Scientist: The target is a PadR family transcriptional regulator from Eubacteriales, or possibly one domain of it: MKKELSKTSANKNIQNFEAQFKKSTTQLLVLHFLSKEEMYAYDIIRKTLELSNNVYKMPLLYNILNRLEEDNYIMQSRREVSKTNRVRVYYKITSNGLQYLLDLKHCYMQLSESVNNILFGEDSTT

The starting binder is an antibody Fv: VH: QVHLEESGGGLVKPGGSLRLSCVASGFTSSSNSSSWIRQAPGKGLEWLSYISGSGFFTSNADSMKGRFTISRDNARSSLYLQVHSLRVEDTAVYYCAREDVSKSNPDELSEHWGQGTLVTVSS VL: QSALTQPPSASGTPGQRVTISCSGSSSNKFIEFFHWYQQLPGTAPKLLIYSEDYRPSGVPDRFSGSRSGTSASLAISGLRSEDEADYYCAAEDLKKQLRVFGTGTKVTVL

In silico complex, binder last:
Amino acid sequence: MKKELSKTSANKNIQNFEAQFKKSTTQLLVLHFLSKEEMYAYDIIRKTLELSNNVYKMPLLYNILNRLEEDNYIMQSRREVSKTNRVRVYYKITSNGLQYLLDLKHCYMQLSESVNNILFGEDSTT
Amino acid sequence: QVHLEESGGGLVKPGGSLRLSCVASGFTSSSNSSSWIRQAPGKGLEWLSYISGSGFFTSNADSMKGRFTISRDNARSSLYLQVHSLRVEDTAVYYCAREDVSKSNPDELSEHWGQGTLVTVSS
Amino acid sequence: QSALTQPPSASGTPGQRVTISCSGSSSNKFIEFFHWYQQLPGTAPKLLIYSEDYRPSGVPDRFSGSRSGTSASLAISGLRSEDEADYYCAAEDLKKQLRVFGTGTKVTVL
């Protein structure tokens, strides 16, 4: 009982860490894909799954798209009707969005290199 | 009516220091990203330093690491480049550049440059 | 050594199309968002193309940009005498966390 509860608590803590990391990086990935071409939501989900080996599933993608549109980083570019009679809304990145994406990529590189240096860097005492 | 004015250049001895300034006017936002660029006489362009609109993120070229510090004062619409340990090869025209992104038309972007300030490093 | 290589010169007659290449190393996957700058004699550079193919307001539509892999290209259609200038590609180097310039191309109108 106690050992099983302790293992379950550790799994929940790791899942929380993973969720926060994904939440903080998801808009970076969305803007990156939209910087390459116009896409509708399913395209973004599918490419993210494929390129992340199913690690990024993007359950909050529509919330992210709405926020990015409210901030003028993306805009709707066109609409089409799918084979299943659903409306597809395509998004494109704006010039504001491109500048924001550049800043996000620079920030990500700086933070990730800093964390890696702490975790895996050479011992400065040698 | 957008304008960038660099200042603080001049003649300086090797090992000396300078503080370059760039004052912006006519911009719709005080928090646009800004940069310093230089061009040695008869040479190409070199991007030296970048600062984000908030000032949180900065980056410097490898050749300038440890010698150059970019900073900004948004209340004064000013951008600075503090330069230490100057070398003869630092002789160049120094430009500031600033993005201007429209809040009302997010698909509009422009980048404005000043006229440059000459730094000459010579004994 | 510059990460972005351009031909040192290009030329054409009025009305011709001139293209300028900008070659990055195929081994450097951290180069993104190619830009182009025009520098008229005695003046500061001017942003011509942003992020491969965006044309800022006020830039004539006879200027166009494109990207293929680690390389980019600027095309000037309907070449005019006022297009005689130095042209620089630039790109974001995500590893250096800074924009980097190409070697520059002098365009001469004959």

Where do they meet?

Colleague: Mainly along the target's helix from Ser95 to Glu113, and at Lys92 to Thr94 just before it. Every structure and verdict here comes from computation, not measurement. Antibody residues carry H: or L: for heavy or light chain, target residues have no prefix, and numbering is sequential along each chain. Each mutant is compared with the parent sequence, the best design so far.

Scientist: L:Phe30 rests against Met109. L:F30I would impair predicted recognition of the target. True?

Colleague: True, recognition is predicted to suffer, and the mutant has no reliable docked structure. Isoleucine is also hydrophobic, so the ring's size or flat shape may matter.

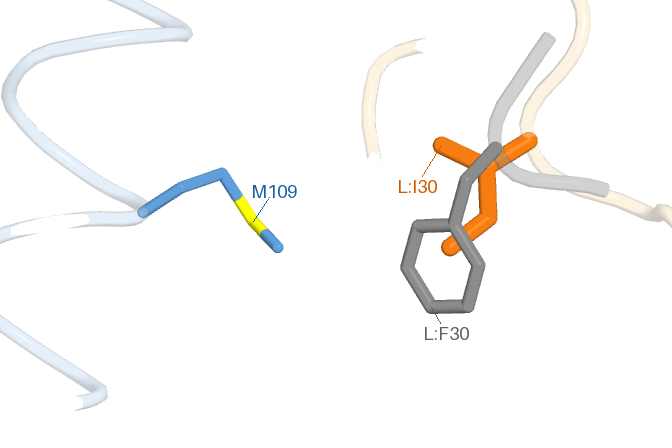
L:F30I beside Met109, with the old side chain gray, the new one orange and target residues blue. Only one of the repeated predictions is pictured each time, with dashes for its possible hydrogen bonds; the discussion ignores those that don't recur across predictions.

Scientist: L:Phe33 lies against Leu101 and Lys105. Predict the consequence of L:F33V for target engagement.

Colleague: Probably weaker engagement. The antibody's placement becomes uncertain. Valine is presumably too short to cover the leucine and the lysine's hydrocarbon stem.

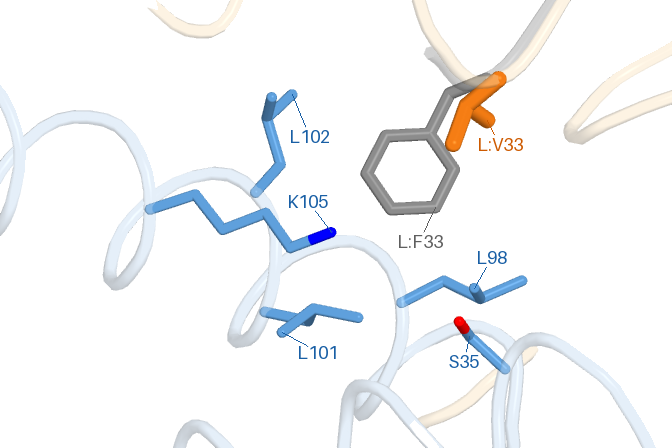
L:F33V, overlaid on the parent's pose, with Ser35, Leu98, Leu101, Leu102 and Lys105.

Scientist: H:Glu99 sits against the target's Gln99. Does the H:E99M mutant lose predicted affinity?

Colleague: No, it gains predicted affinity and becomes the parent sequence. The contacts don't explain it: methionine only grazes Gln99, while L:Phe33 loses Lys105 and L:Ser51 loses Leu98. Perhaps it helps to remove an interface charge that has no salt bridge to the target.

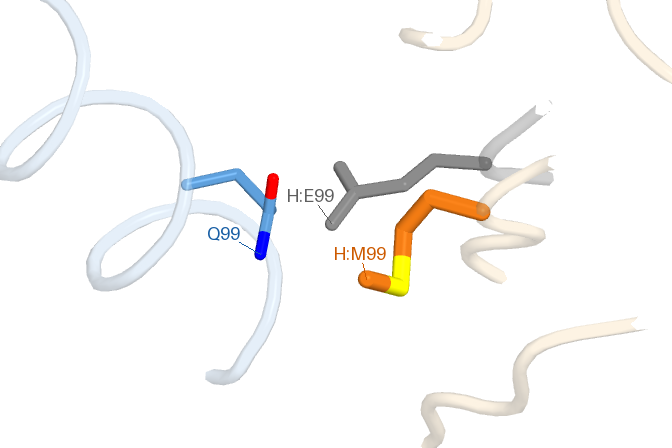
H:E99M beside the target's Gln99.

Scientist: H:Val101 contacts Asn96, L:Glu32 forms a salt bridge with Lys105, and L:Gln97 lies against His106, hydrogen bonding to its backbone. Is modelled binding better after H:V101I/L:E32D/L:Q97A, or not?

Colleague: Not better; about unchanged, so the parent sequence stays. Isoleucine also reaches Gln99, aspartate pairs with Lys36 as well as Lys105, and L:Phe33 regains Lys105. Alanine still meets His106 but loses the hydrogen bond. Gains and losses may cancel.

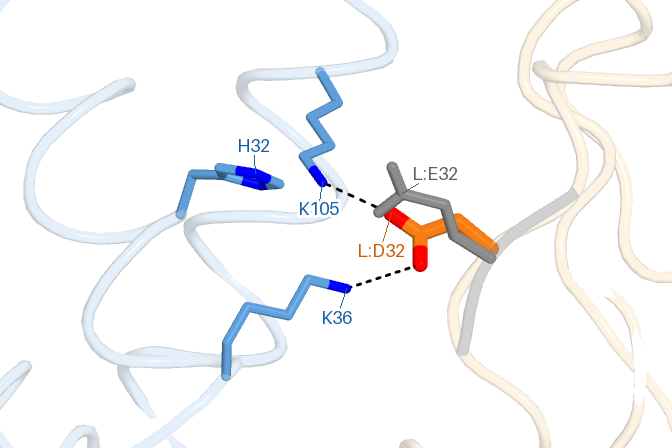
L:E32D with the target's His32, Lys36 and Lys105.

Scientist: H:Asp107 makes a salt bridge with Lys92, and its backbone hydrogen bonds to Ser95. H:D107T would impair predicted recognition. True?

Colleague: Not true; predicted recognition stays about steady. Threonine keeps the backbone bond but gives up the salt bridge. Nearby, H:Pro106 gains a bond to Ser95 while losing its Asn72 contact and its backbone bond with Asn96. The charge pair seems dispensable, as exposed ones often are.

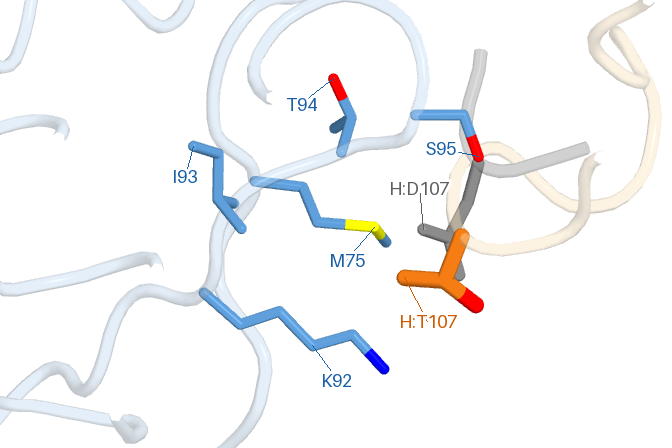
H:D107T with Met75 and Lys92 through Ser95.

Scientist: L:Leu94 leans on Lys105. What do you predict for engagement after L:L94G?

Colleague: Probably much weaker engagement, with no dependable model of the complex. Glycine removes the side chain and loosens the backbone, so it may both leave a gap and unsettle CDR-L3.

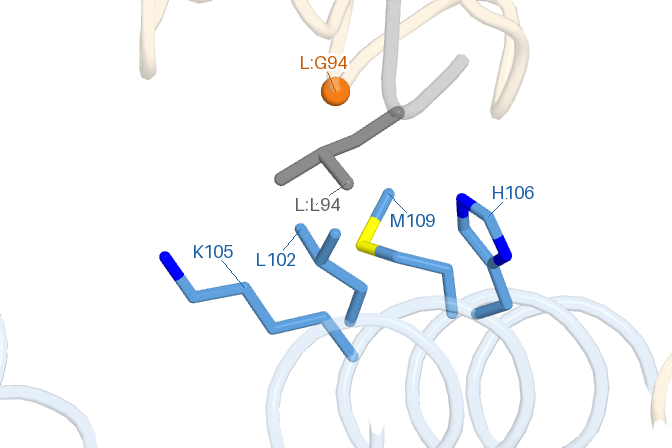
L:L94G with Leu102, Lys105, His106 and Met109.

Scientist: L:Lys95 only brushes Met109. Does L:K95Y lose affinity in the prediction?

Colleague: Yes, predicted affinity drops. Tyrosine makes no more of Met109 than lysine does, and L:Gln97 loses its bond to the His106 backbone. The ring finds little to cover, and a positive charge may be preferable with Glu113 nearby.

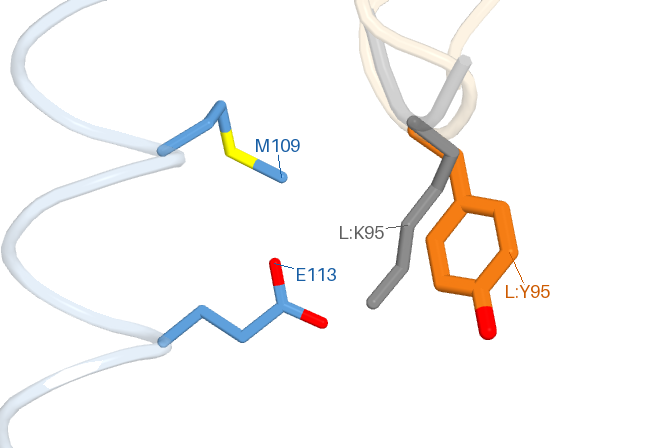
L:K95Y with Met109 and Glu113.

Scientist: H:Ser33 grazes Gln99, L:Phe30 rests on Met109, and L:Tyr54 just reaches Ser95. Is computed binding better after H:S33N/L:F30K/L:Y54F, or not?

Colleague: It's predicted to be worse. Asparagine hydrogen bonds to Asp103 and L:Ser51 regains Leu98, but lysine scarcely meets Met109, and L:Gln97 loses its His106 backbone bond. L:Phe54 stays marginal at Ser95. Losing the L:Phe30 ring is a plausible cause, given L:F30I, though these changes aren't separated.

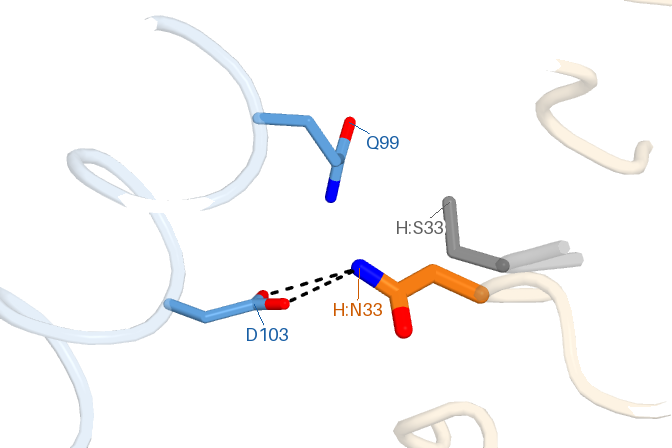
H:S33N with Gln99 and Asp103.

Scientist: H:Pro106 contacts Asn72 and Thr94 and bonds backbone to backbone with Asn96. H:Asp107 engages Lys92 and Ser95, while the framework's L:Tyr50 covers Leu98 and hydrogen bonds to Gln99. H:P106Q/H:D107R/L:Y50N would impair predicted recognition. True?

Colleague: True, it is expected to be impaired, and no trustworthy arrangement emerges. Losing proline could relax CDR-H3, arginine could repel Lys92, and asparagine could uncover Leu98. Any or all might be responsible.

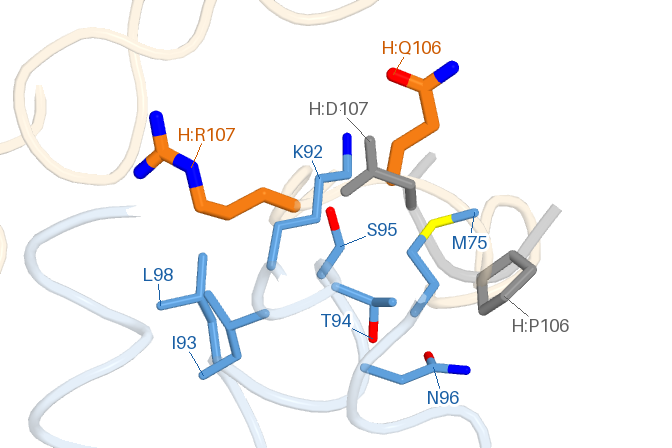
H:P106Q/H:D107R, overlaid on the parent's pose, with Met75, Lys92 through Asn96, and Leu98.

Scientist: L:Tyr54 has only its glancing contact with Ser95. Predict the consequence of L:Y54M.

Colleague: Probably no real change in engagement. Methionine settles against Ser95 and Leu98, while L:Gln97 trades its His106 backbone bond for contact with Gln110. Extra nonpolar contact here is apparently not enough.

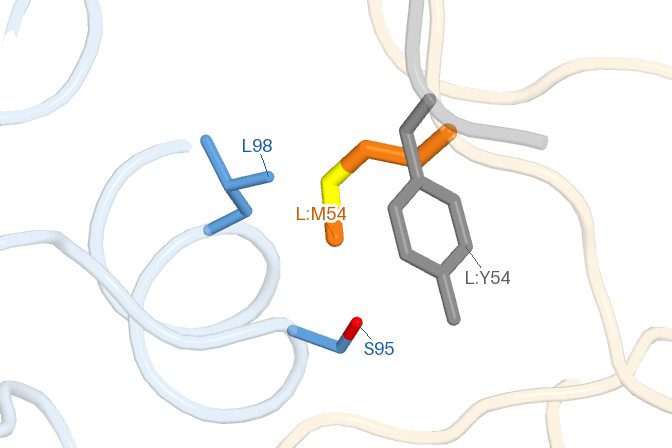
L:Y54M with Ser95 and Leu98.

Scientist: Back to L:Leu94, against Lys105. Does L:L94F lose predicted affinity?

Colleague: No, it is predicted to gain, and joins H:E99M in the parent sequence. The ring spans Lys105 and His106. L:Glu92 now hydrogen bonds to His106, the H:Thr58 backbone bonds to Gln110, and L:Gln97 contacts Gln110, although its His106 backbone bond goes and L:Tyr50 leaves Leu98. Together with the glycine result, this suggests a space that rewards hydrophobic bulk.

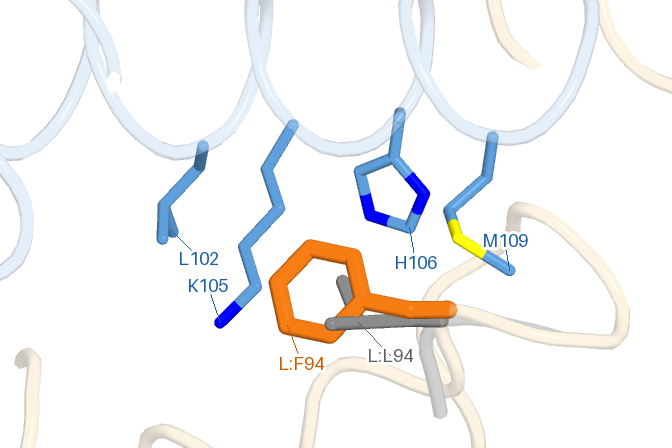
L:L94F with Leu102, Lys105, His106 and Met109.

Scientist: In this parent sequence, H:Ser33 hydrogen bonds to Gln99. Is modelled binding better after H:S33P, or not?

Colleague: Not better; essentially unchanged in the prediction. Proline only skims Gln99, but H:Tyr50 picks up a hydrogen bond to that residue, which may compensate.

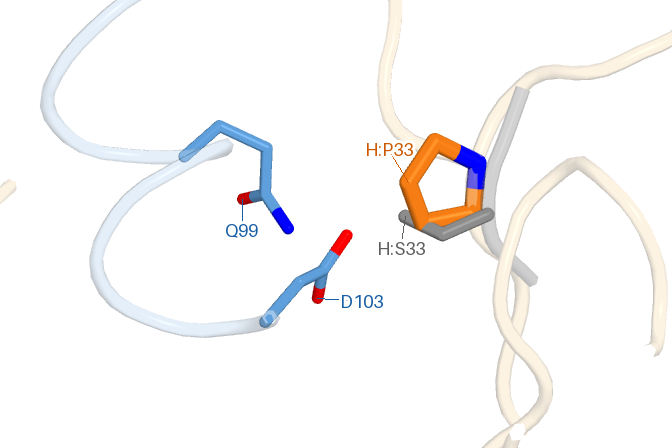
H:S33P with Gln99 and Asp103.

Scientist: H:S33A, removing the hydroxyl from that same partner of Gln99, would impair predicted recognition. True?

Colleague: Not true; computed recognition holds about steady. Alanine hardly reaches Gln99, and H:Tyr50 again supplies a bond. The serine hydroxyl looks replaceable, though neither change is kept.

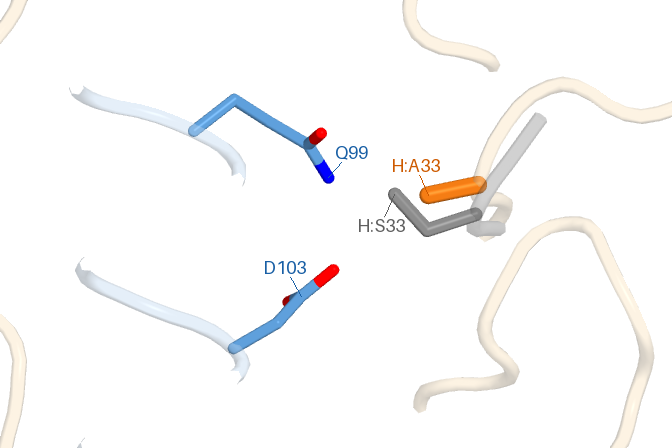
H:S33A with Gln99 and Asp103.

Scientist: L:Tyr54 now rests against Ser95. What would L:Y54R do to engagement?

Colleague: Engagement is predicted to strengthen, and the change is carried forward. Arginine hydrogen bonds to the Ile93 backbone and lies along Leu98. L:Phe33 and L:Tyr50 also close on Leu98, and H:Tyr50 on Asp103, while H:Ser33 loses its Gln99 bond. Methionine reaches Leu98 too, in an earlier parent sequence, so arginine's advantage may be a long stem ending in a hydrogen bond donor.

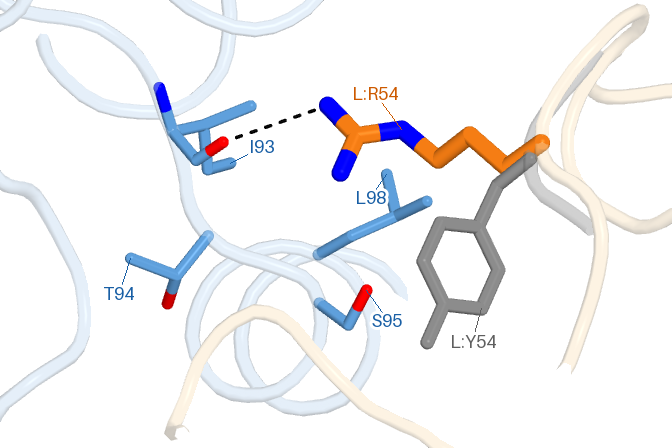
L:Y54R with Ile93, Thr94, Ser95 and Leu98.

Scientist: L:Lys95 now forms a salt bridge with Glu113. Does L:K95R lose computed affinity?

Colleague: No, predicted affinity is roughly preserved, and lysine stays. Arginine makes only faint contact with Glu113, and L:Tyr50 and L:Ser51 lose Leu98. Since tyrosine fares worse, a nearby positive charge may matter more than an exact salt bridge.

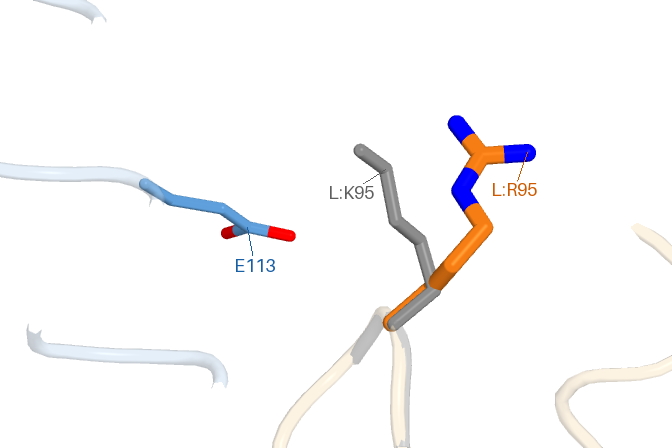
L:K95R beside Glu113.

Scientist: H:Glu111 has no consistent target contact, L:Tyr50 lies on Leu98, and L:Gln97 contacts Met109 and Gln110, hydrogen bonding to Gln110 and Glu113. Is predicted binding better after H:E111M/L:Y50F/L:Q97K, or not?

Colleague: Better, yes, by the prediction, so this becomes the parent sequence. H:Met111 still has no steady partner on the target. L:Phe50 covers Leu98, Gln99 and Leu102, and L:Lys97 stays against Met109 and Gln110 while forming a salt bridge with Glu113. Packing between H:Tyr50 and Asp103 disappears, as does that between L:Ser51 and Leu98. Broader nonpolar coverage and charge pairing could both help, but no single change can take the credit.

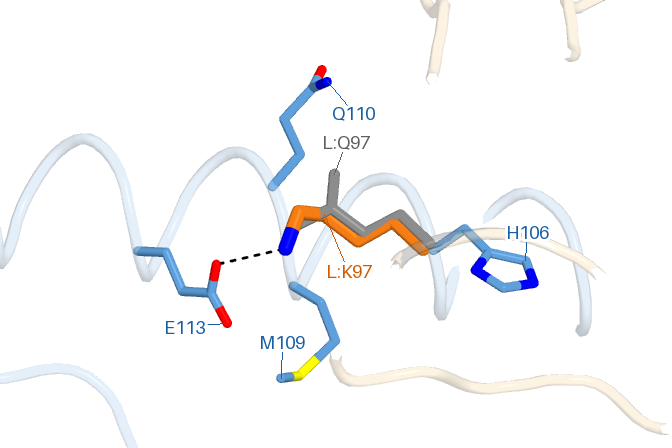
L:Q97K with His106, Met109, Gln110 and Glu113.

Scientist: Which design is best overall?

Colleague: The one carrying H:E99M/H:E111M/L:Y50F/L:Y54R/L:L94F/L:Q97K. It is predicted to be far better than the start, with a confidently modelled interface: VH: QVHLEESGGGLVKPGGSLRLSCVASGFTSSSNSSSWIRQAPGKGLEWLSYISGSGFFTSNADSMKGRFTISRDNARSSLYLQVHSLRVEDTAVYYCARMDVSKSNPDELSMHWGQGTLVTVSS VL: QSALTQPPSASGTPGQRVTISCSGSSSNKFIEFFHWYQQLPGTAPKLLIFSEDRRPSGVPDRFSGSRSGTSASLAISGLRSEDEADYYCAAEDFKKKLRVFGTGTKVTVL

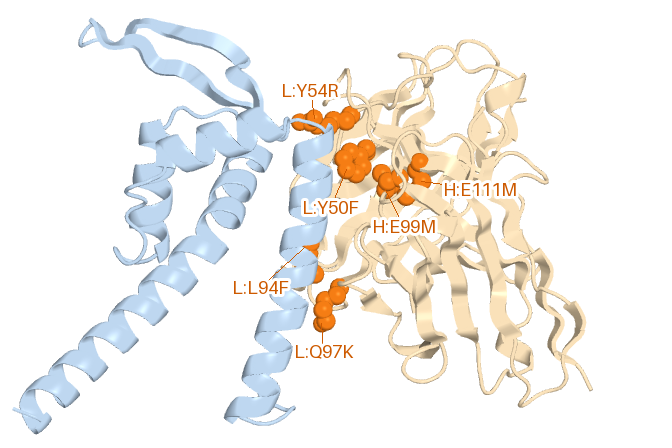
The final complex, with the target pale blue, the binder pale orange and side chains that differ from the start as orange spheres.

Scientist: So what does this target want from a binder?

Colleague: The predictions favor aromatic rings along its helix: L:Phe33 at Leu98 and Leu102, L:Phe94 at Leu102, Lys105 and His106, and L:Phe30 at Met109. L:Phe50 fits that pattern, though its effect isn't isolated. They also favor methionine over glutamate at H:99, beside Gln99.

At the helix's start, they favor a long donor, L:Arg54, reaching the Ile93 backbone, while H:Pro106 and H:Asp107 make backbone hydrogen bonds around Ser95 and Asn96. Further along, H:Tyr50 bonds to Asp103 and H:Phe57 covers His106, Cys107 and Gln110, though neither is varied. Near Glu113, positive side chains at L:95 and L:97 appear suitable.

H:33 tolerates alanine or proline, and H:107 tolerates threonine. The predictions disfavor smaller aliphatic replacements for the rings at L:30 and L:33, tyrosine at L:95, the combination H:P106Q/H:D107R/L:Y50N and, most strongly, glycine at L:94.